Biochemist: Which surface does the binder cover on this Paenibacillus protein, which contains a resolvase/invertase-type recombinase catalytic domain?

The target is: MNMTNLTVAFYIRGETPRTINKQYLTLQQFCYDYQVAHEDVIILKDIVKSDAPRPSLEPVLSGSTKIDVLVVQSYHILHIDHDQFQKISEQLSKHDVSLLILNEQKTGEAI

The starting 78-residue minibinder is: SSEEQRERNRALFREIIAEVLRGRVRELLAERGLVPEESAERVAREFVEEFLRNFKPGEVISDELLLSEAEEFVKAMQ

Co-folded model of the target and the binder:
Amino acid sequence: MNMTNLTVAFYIRGETPRTINKQYLTLQQFCYDYQVAHEDVIILKDIVKSDAPRPSLEPVLSGSTKIDVLVVQSYHILHIDHDQFQKISEQLSKHDVSLLILNEQKTGEAI
Amino acid sequence: SSEEQRERNRALFREIIAEVLRGRVRELLAERGLVPEESAERVAREFVEEFLRNFKPGEVISDELLLSEAEEFVKAMQ
């Protein structure tokens, strides 16, 4: 299969406007650097705690919405607990969704 | 139309993902000393081209994955 076209979505999650806005600023710089129209980026956003339901992410996890790559700023955006992160990554993998983490911390090397 | 715009952005995002990965792999190659510093950009470009040609859906594209596959790629070059 030719992988010349990739459907990419950015996932933004946080409890506060500051945390959300920081991720938006990163995305805005990304779009500026690559000359991408902001309205053409698929953005999934949940204003929730790490252990709460994720209504914007859920359709991707269930396979109802098909994308090829999910991009997050750090793995803690998906979940702060390692075991729960692994469960989410397995759900993504089940639906052939690759996960790209933009900023990996040094402690994440054990994963 | 918005359909045509979405299609153009899907093609563009493949190229953008490639650019992101090239930068990341170049840094990893340099940090781990897998290739001479002057070769890091070229090797990263060649590796990412092969990585995306054989794209493995459903994997976490982590530093660990990229390093493991880049090491195999470098060995195959030698």

Structural biologist: The binder's first helix lies across target Leu6, Val8, Phe30 and Tyr34, a largely hydrophobic patch, while a binder loop pairs with the target strand around Leu99. Every structure and binding change here is a computational prediction, not an observation.

Biochemist: The first step edits the binder with Gln5→Pro/Phe13→Met/Arg32→Glu, all in the first helix. Gln5 grazes target Asp40, Phe13 rests against target Val8, Phe30, Val36 and Val41, and Arg32 has no regular partner. Would this mature affinity?

Structural biologist: No, predicted affinity erodes sharply, and no reliable binding arrangement emerges. Proline may disturb the helix and methionine may fit less well, but their effects can't be separated.

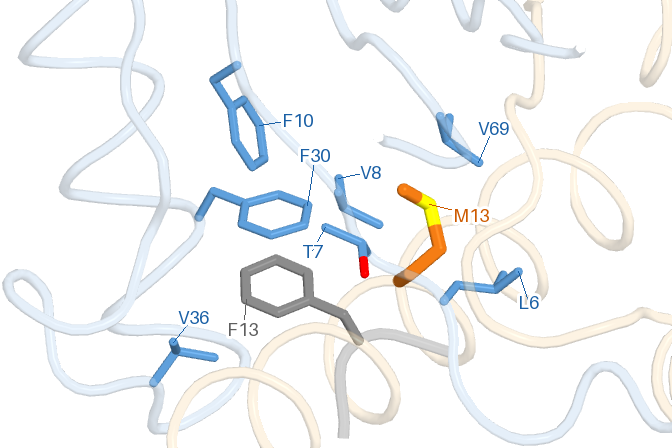
Phe13→Met is overlaid on the earlier pose near target Val8, Phe30 and Val36, with the old side chain gray, the new orange and target residues blue. Dashes in these pictures mark polar contacts in a single prediction; the text counts only contacts that most of the models share.

Biochemist: In Leu12→Arg/Glu59→Lys/Leu65→Ser, Leu12 skims target Tyr34, Gln35 and Val36, Glu59 pairs backbones with target Leu99, and Leu65 makes no lasting contact. Is this a stronger binder or a weaker one?

Structural biologist: A weaker one, by prediction. The binder sits differently, with Arg12 hydrogen-bonding to target Asn2's backbone and Lys59 unpaired. Losing that strand pairing may be the cost.

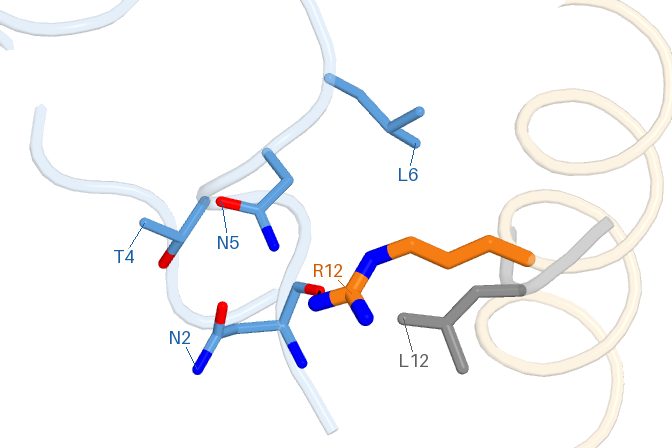
Leu12→Arg appears near target Asn2 and Leu6, with the old binder overlaid on the new pose.

Biochemist: Phe13→Met/Glu64→Val changes the ring against target Val8 and Phe30, plus a third-helix residue outside the interface. Should it be avoided?

Structural biologist: Yes, modelled binding drops steeply, leaving no dependable placement. Suspicion falls on Met13 in this background, though it again has company.

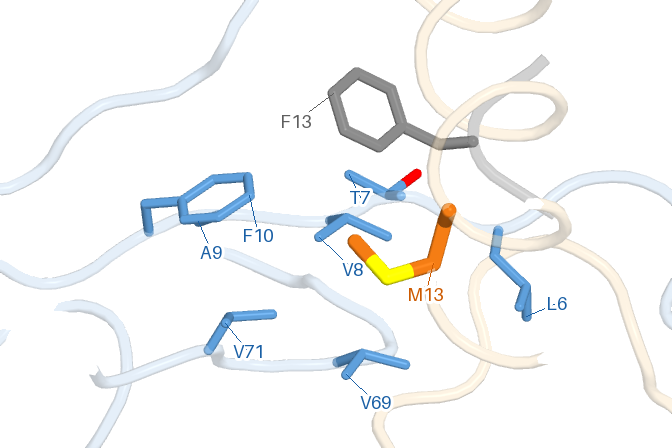
Phe13→Met is overlaid on the earlier pose near target Val8 and Phe10.

Biochemist: Phe13→Tyr/Ser62→His adds a hydroxyl to that ring and replaces a loop serine that brushes target Glu104. Is affinity enhanced?

Structural biologist: No, it is predicted to be greatly diminished, with no convincing complex. The hydroxyl may suit its greasy surroundings poorly, or histidine may crowd the loop.

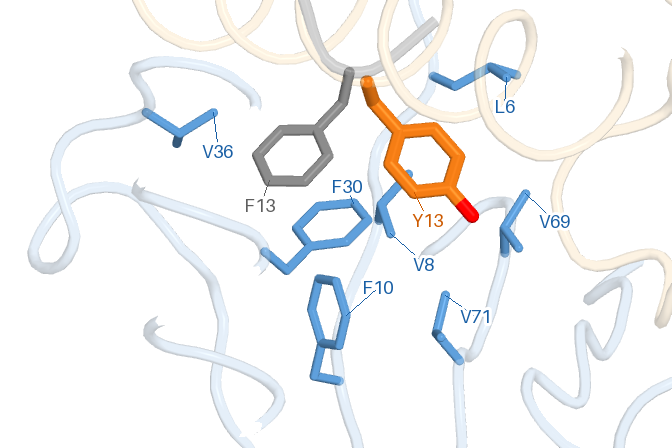
Phe13→Tyr is overlaid on the earlier pose near target Val8, Phe10 and Phe30.

Biochemist: Binder Arg14 lies against target Thr4 and Leu6. What would you expect Arg14→Lys to do to binding?

Structural biologist: Probably nothing, the prediction says. Lysine, similarly long and positive, keeps both contacts and adds target Met3, while binder Asn9 and Phe13 lose target Asp40 and Val36, respectively. The starting sequence remains the working design.

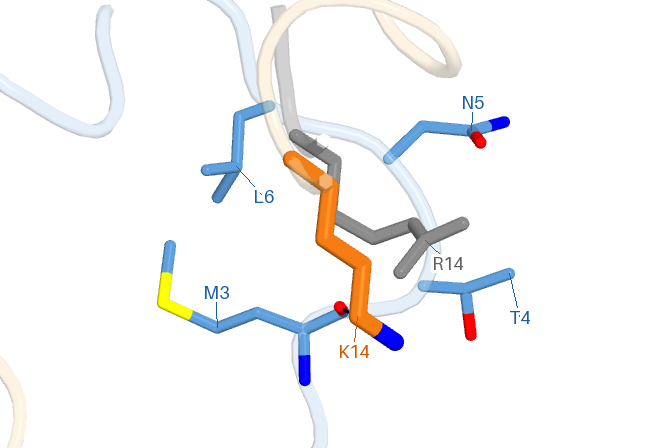
Arg14→Lys is shown beside target Met3, Thr4 and Leu6.

Biochemist: In Arg24→Asn/Pro57→Ser, the helical arginine hydrogen-bonds to target Ile101's backbone and forms a salt bridge with target Glu104, while the loop proline meets target Asp96. Is this affinity-maturing?

Structural biologist: No, computed affinity erodes badly, and the binder's position becomes uncertain. Asparagine may be too short to reach the strand, and serine may loosen the loop.

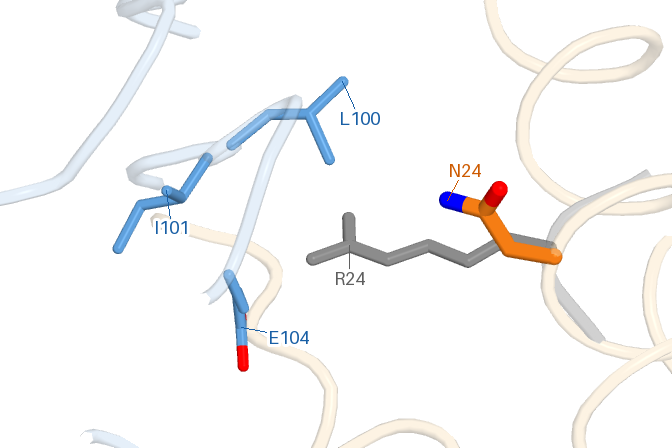
Arg24→Asn is overlaid on the earlier pose near target Ile101 and Glu104.

Biochemist: Arg53→Asp/Glu59→Val changes an unengaged second-helix residue and the loop residue paired with target Leu99. Stronger or weaker?

Structural biologist: Stronger, as modelled, and both edits enter the working design. Val59 keeps the pairing, it and binder Lys56 gain backbone hydrogen bonds to target Ser98, and Asp53 just reaches target Met1. Valine's preference for extended backbones may help, though neither edit is isolated.

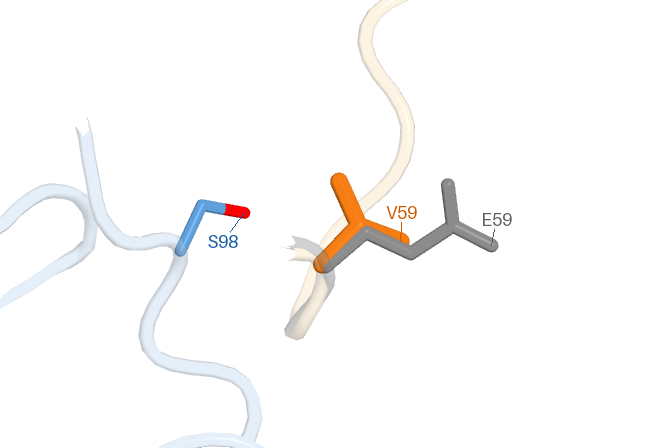
Glu59→Val is shown beside target Ser98.

Biochemist: Arg24→Lys/Ser62→Asp replaces the arginine holding target Ile101 and Glu104, and the serine near that same glutamate. Should it be avoided?

Structural biologist: No, it boosts predicted binding, and both edits stay. Lys24 gives up the salt bridge but hydrogen-bonds to the backbones of target Ile101 and Leu102. Asp62 bonds to target Tyr75, despite Glu104's like charge nearby, and binder Ile61 gains backbone pairing with target Ile101. Together these bonds plausibly outweigh the electrostatic cost.

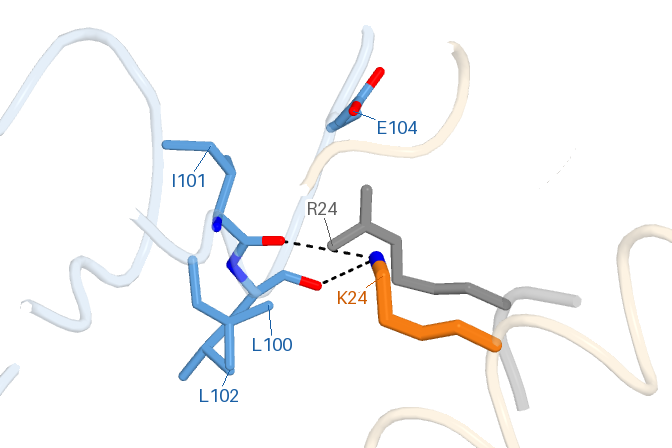
Arg24→Lys is shown with target Ile101, Leu102 and Glu104.

Biochemist: Binder Ile16, in the first helix, presses against target Phe30, Tyr34 and Val36. Does Ile16→Val enhance affinity?

Structural biologist: Yes, computed affinity is enhanced, and valine is carried forward. It keeps both aromatic contacts and releases Val36. Being one carbon smaller may let the helix settle more comfortably against the rings.

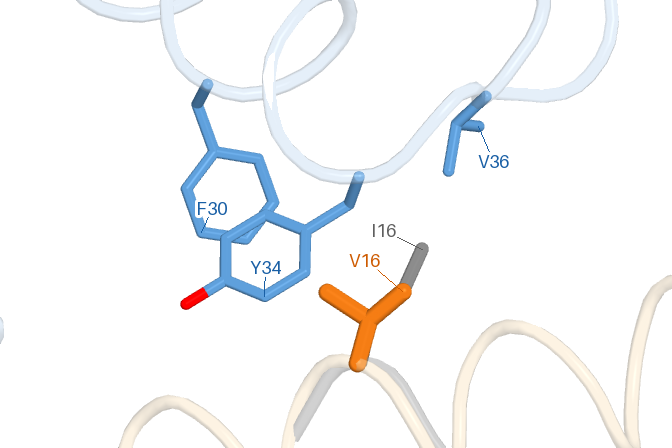
Ile16→Val is shown against target Phe30, Tyr34 and Val36.

Biochemist: Binder Asp62 now bonds to target Tyr75 and touches target Ile101. What would Asp62→Met do to binding?

Structural biologist: Probably weaken it, going by the prediction. The binder repositions, with Met62 pairing backbones with target Ile101 and contacting target Leu102. Methionine loses the Tyr75 bond, which suggests that a polar partner matters more here than added hydrophobic surface.

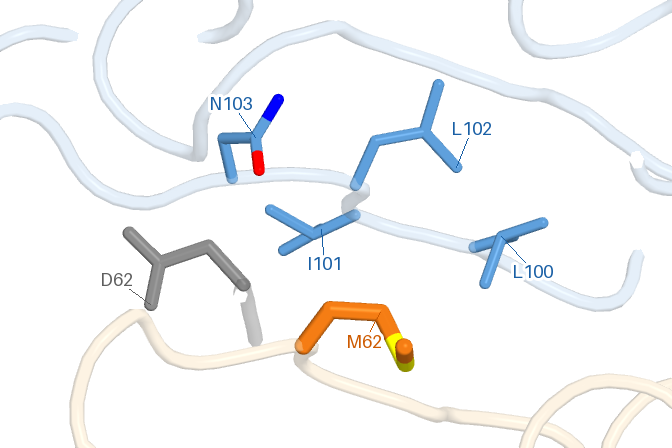
Asp62→Met appears near target Ile101 and Leu102, with the old binder overlaid on the new pose.

Biochemist: Binder Asp63, in the third helix, currently has no persistent contact. Would Asp63→Asn mature affinity?

Structural biologist: Yes, predicted affinity improves, and Asn63 joins the working design. It rests against target Glu104 and makes a backbone hydrogen bond to it, probably because removing the negative charge eases repulsion. Farther away, binder Gln5 gains contacts with target Val41 and Ile42, and binder Arg8 with target Asp40.

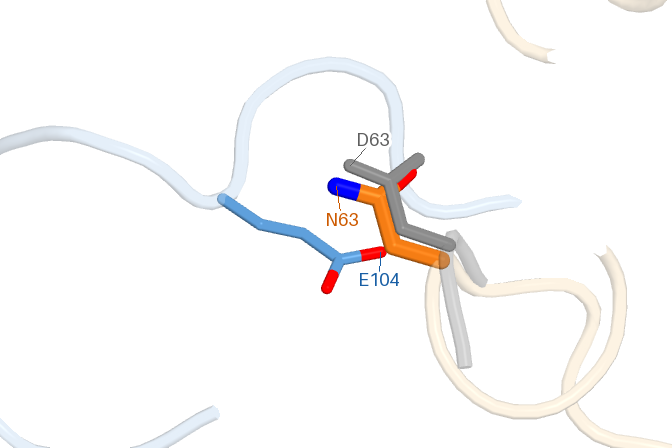
Asp63→Asn is shown beside target Glu104.

Biochemist: Pro57→Lys/Glu69→Gln replaces the proline against target Asp96 and a third-helix residue without a partner. Is the variant stronger or weaker?

Structural biologist: Much weaker, as computed. The binder docks differently, and neither new residue holds the target. Proline's rigidity may shape the loop, although both of its replacements come with another edit.

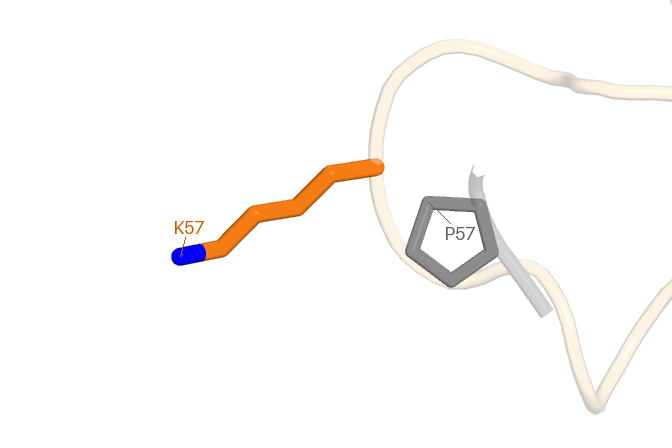
Pro57→Lys appears with the old binder overlaid on the new pose and no target residue near enough to draw.

Biochemist: In Arg10→Gln/Gly23→Asp, both in the first helix, Arg10 touches target Asn5 and hydrogen-bonds to target Thr7, while Gly23 is unengaged. Should this pair be avoided?

Structural biologist: Yes, expected binding drops heavily. Gln10 lies against target Leu6 without the Thr7 bond, Asp23 finds no partner, and binder Gln5 loses target Glu39, Val41 and Ile42. The start of the helix may lose its grip, through either edit.

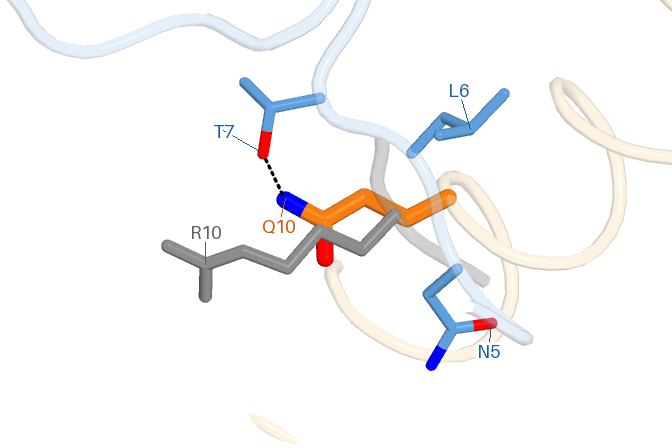
Arg10→Gln is shown with target Asn5, Leu6 and Thr7.

Biochemist: Asn9→Ser/Arg10→Gln changes that arginine and its neighbor, which bonds to target Val8's backbone and nestles against Val8 and Ile42. Is affinity enhanced?

Structural biologist: No, modelled affinity is diminished. Gln10 touches target Leu6 and keeps the Thr7 bond, but Ser9 only grazes target Asp40. Binder Gln5 trades its three partners for a bond to Asp40. Serine may be too short to replace asparagine.

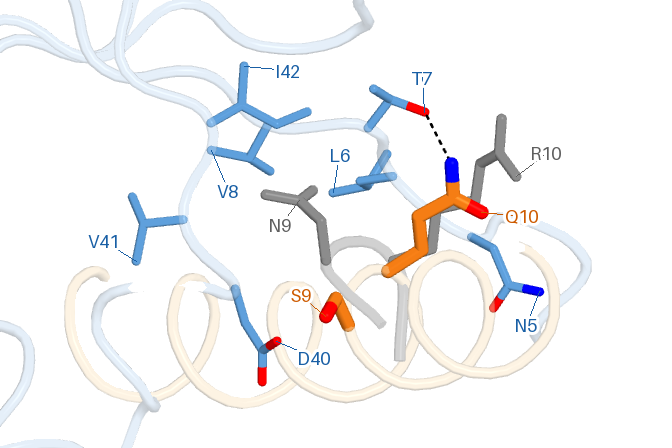
Asn9→Ser/Arg10→Gln is shown near target Thr7, Val8, Asp40 and Ile42.

Biochemist: Binder Phe13 now leans on target Val8, and binder Asn63 on target Glu104. What do you expect from Phe13→Val/Asn63→Thr?

Structural biologist: Much weaker binding is expected, and no trustworthy arrangement appears. Both replacements branch near the backbone, which helices tend to dislike, and valine may leave a gap.

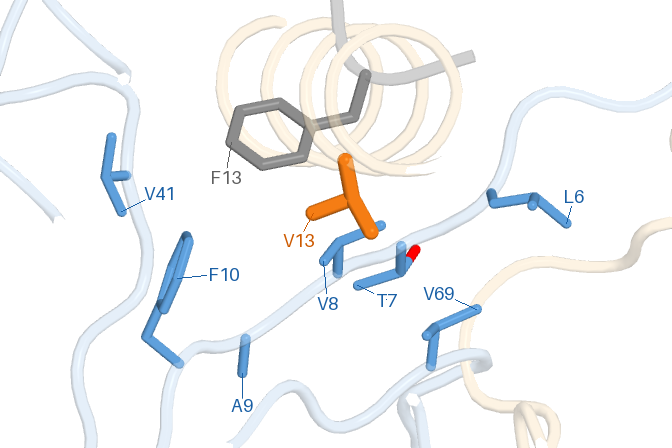
Phe13→Val is overlaid on the earlier pose near target Val8, Phe10 and Val41.

Biochemist: Val16→Ile restores the original residue where valine meets target Phe30 and Tyr34. Would that mature affinity?

Structural biologist: No, it erodes predicted affinity. Isoleucine touches the same rings and binder Arg14 gains a bond to target Thr4, but binder Gln5 and Arg8 lose contacts around target Asp40 to Ile42. The extra bulk may nudge the helix, consistent with the earlier preference for valine.

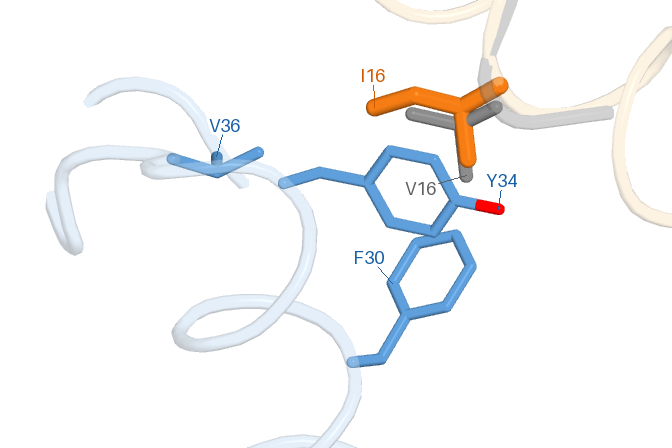
Val16→Ile is shown against target Phe30, Tyr34 and Val36.

Biochemist: Binder Leu12 currently sits against target Asp40. Does Leu12→Met make a stronger binder or a weaker one?

Structural biologist: Neither; it is predicted to bind about equally, so leucine stays. The binder shifts and Met12 reaches target Val8, Phe30, Tyr34 and Val36. Binder Arg6 gains contacts while binder Gln5 and Arg8 lose some, so the changes may cancel.

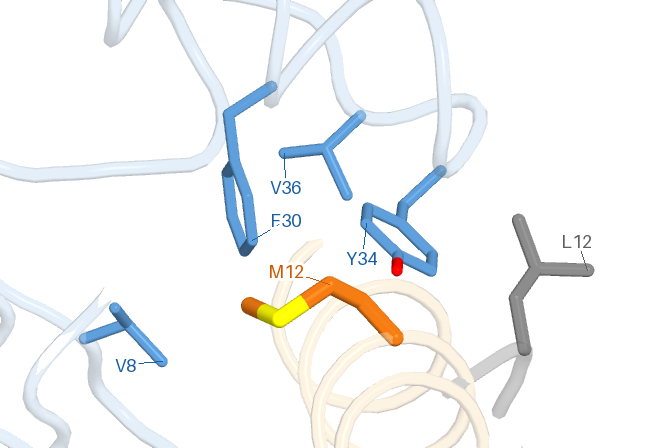
Leu12→Met appears near target Val8, Phe30 and Tyr34, with the old binder overlaid on the new pose.

Biochemist: In Arg10→Gln/Phe13→Met/Phe55→Gly, Arg10 engages target Asn5 and Thr7, Phe13 meets target Val8, and the loop's Phe55 covers target Leu6, Val69 and Ser98. Should this be avoided?

Structural biologist: No, it boosts computed binding and becomes the working design. Gln10 keeps arginine's partners and pairs backbones with target Leu6, Met13 retains target Val8, and Gly55 only brushes target Met1. Binder Arg14 and Ile17 now reach Leu6 too, though binder Gln5 loses contacts. Removing Phe55 may let the helix close onto Leu6, which could explain why Gln10 and Met13 fare better here than before, but no variant isolates that effect.

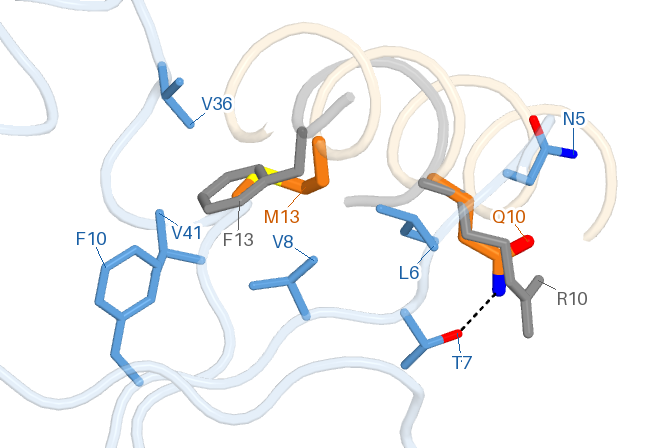
Arg10→Gln/Phe13→Met is shown with target Asn5, Leu6, Thr7 and Val8.

Biochemist: Gln10→Glu/Asn54→Leu changes the glutamine along target Asn5, Leu6 and Thr7, and a second-helix residue lightly touching target Met1. Is affinity enhanced?

Structural biologist: No, predicted affinity is greatly diminished. With no credible complex, contacts can't explain it. Partly burying glutamate's charge could be costly, but leucine may also contribute.

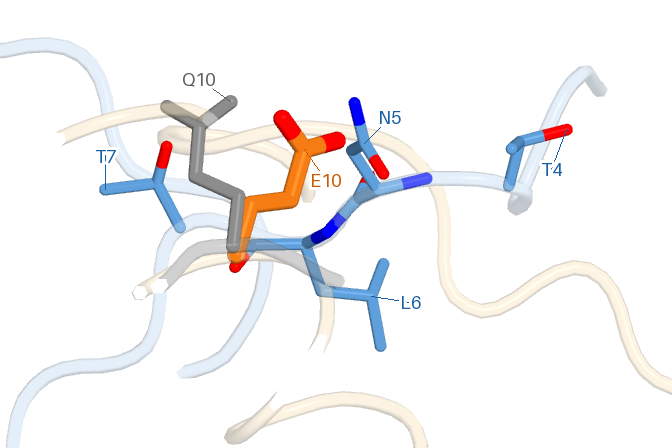
Gln10→Glu is overlaid on the earlier pose near target Asn5, Leu6 and Thr7.

Biochemist: Which design comes out best overall?

Structural biologist: The one carrying Arg10→Gln/Phe13→Met/Ile16→Val/Arg24→Lys/Arg53→Asp/Phe55→Gly/Glu59→Val/Ser62→Asp/Asp63→Asn. It is predicted to bind far better than the start, with a confidently modelled interface.

Its sequence is: SSEEQRERNQALMREVIAEVLRGKVRELLAERGLVPEESAERVAREFVEEFLDNGKPGVVIDNELLLSEAEEFVKAMQ

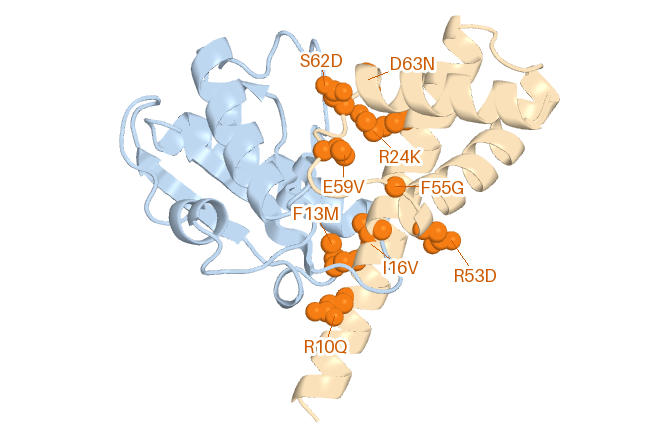
The whole final complex shows the target in pale blue and the binder in pale orange, with side chains that differ from the start as orange spheres.

Biochemist: So what does this target want from a binder?

Structural biologist: The predictions favor two anchors. One is a helix with moderately sized hydrophobic side chains: binder Met13 and Ile17 on target Val8, and binder Val16 and Val20 on target Phe30 and Tyr34. A neutral, polar Gln10 lies along target Asn5 to Thr7, though Gln10 and Met13 are favored only in combination with binder Gly55.

The other is the binder loop from Pro57 to Ile61, whose Val59 and Ile61 pair with the target strand from Leu99 to Ile101. Around it, the predictions favor a long hydrogen-bond donor at binder position 24, an acceptor at 62 for target Tyr75, and a neutral amide at 63 beside target Glu104.

They disfavor isoleucine at binder position 16, methionine at 62 and aspartate at 63. Less certainly, because those edits come in groups, they argue against shortening binder residues 9 or 24, placing glutamate at 10, putting tyrosine or valine at 13, or replacing Pro57.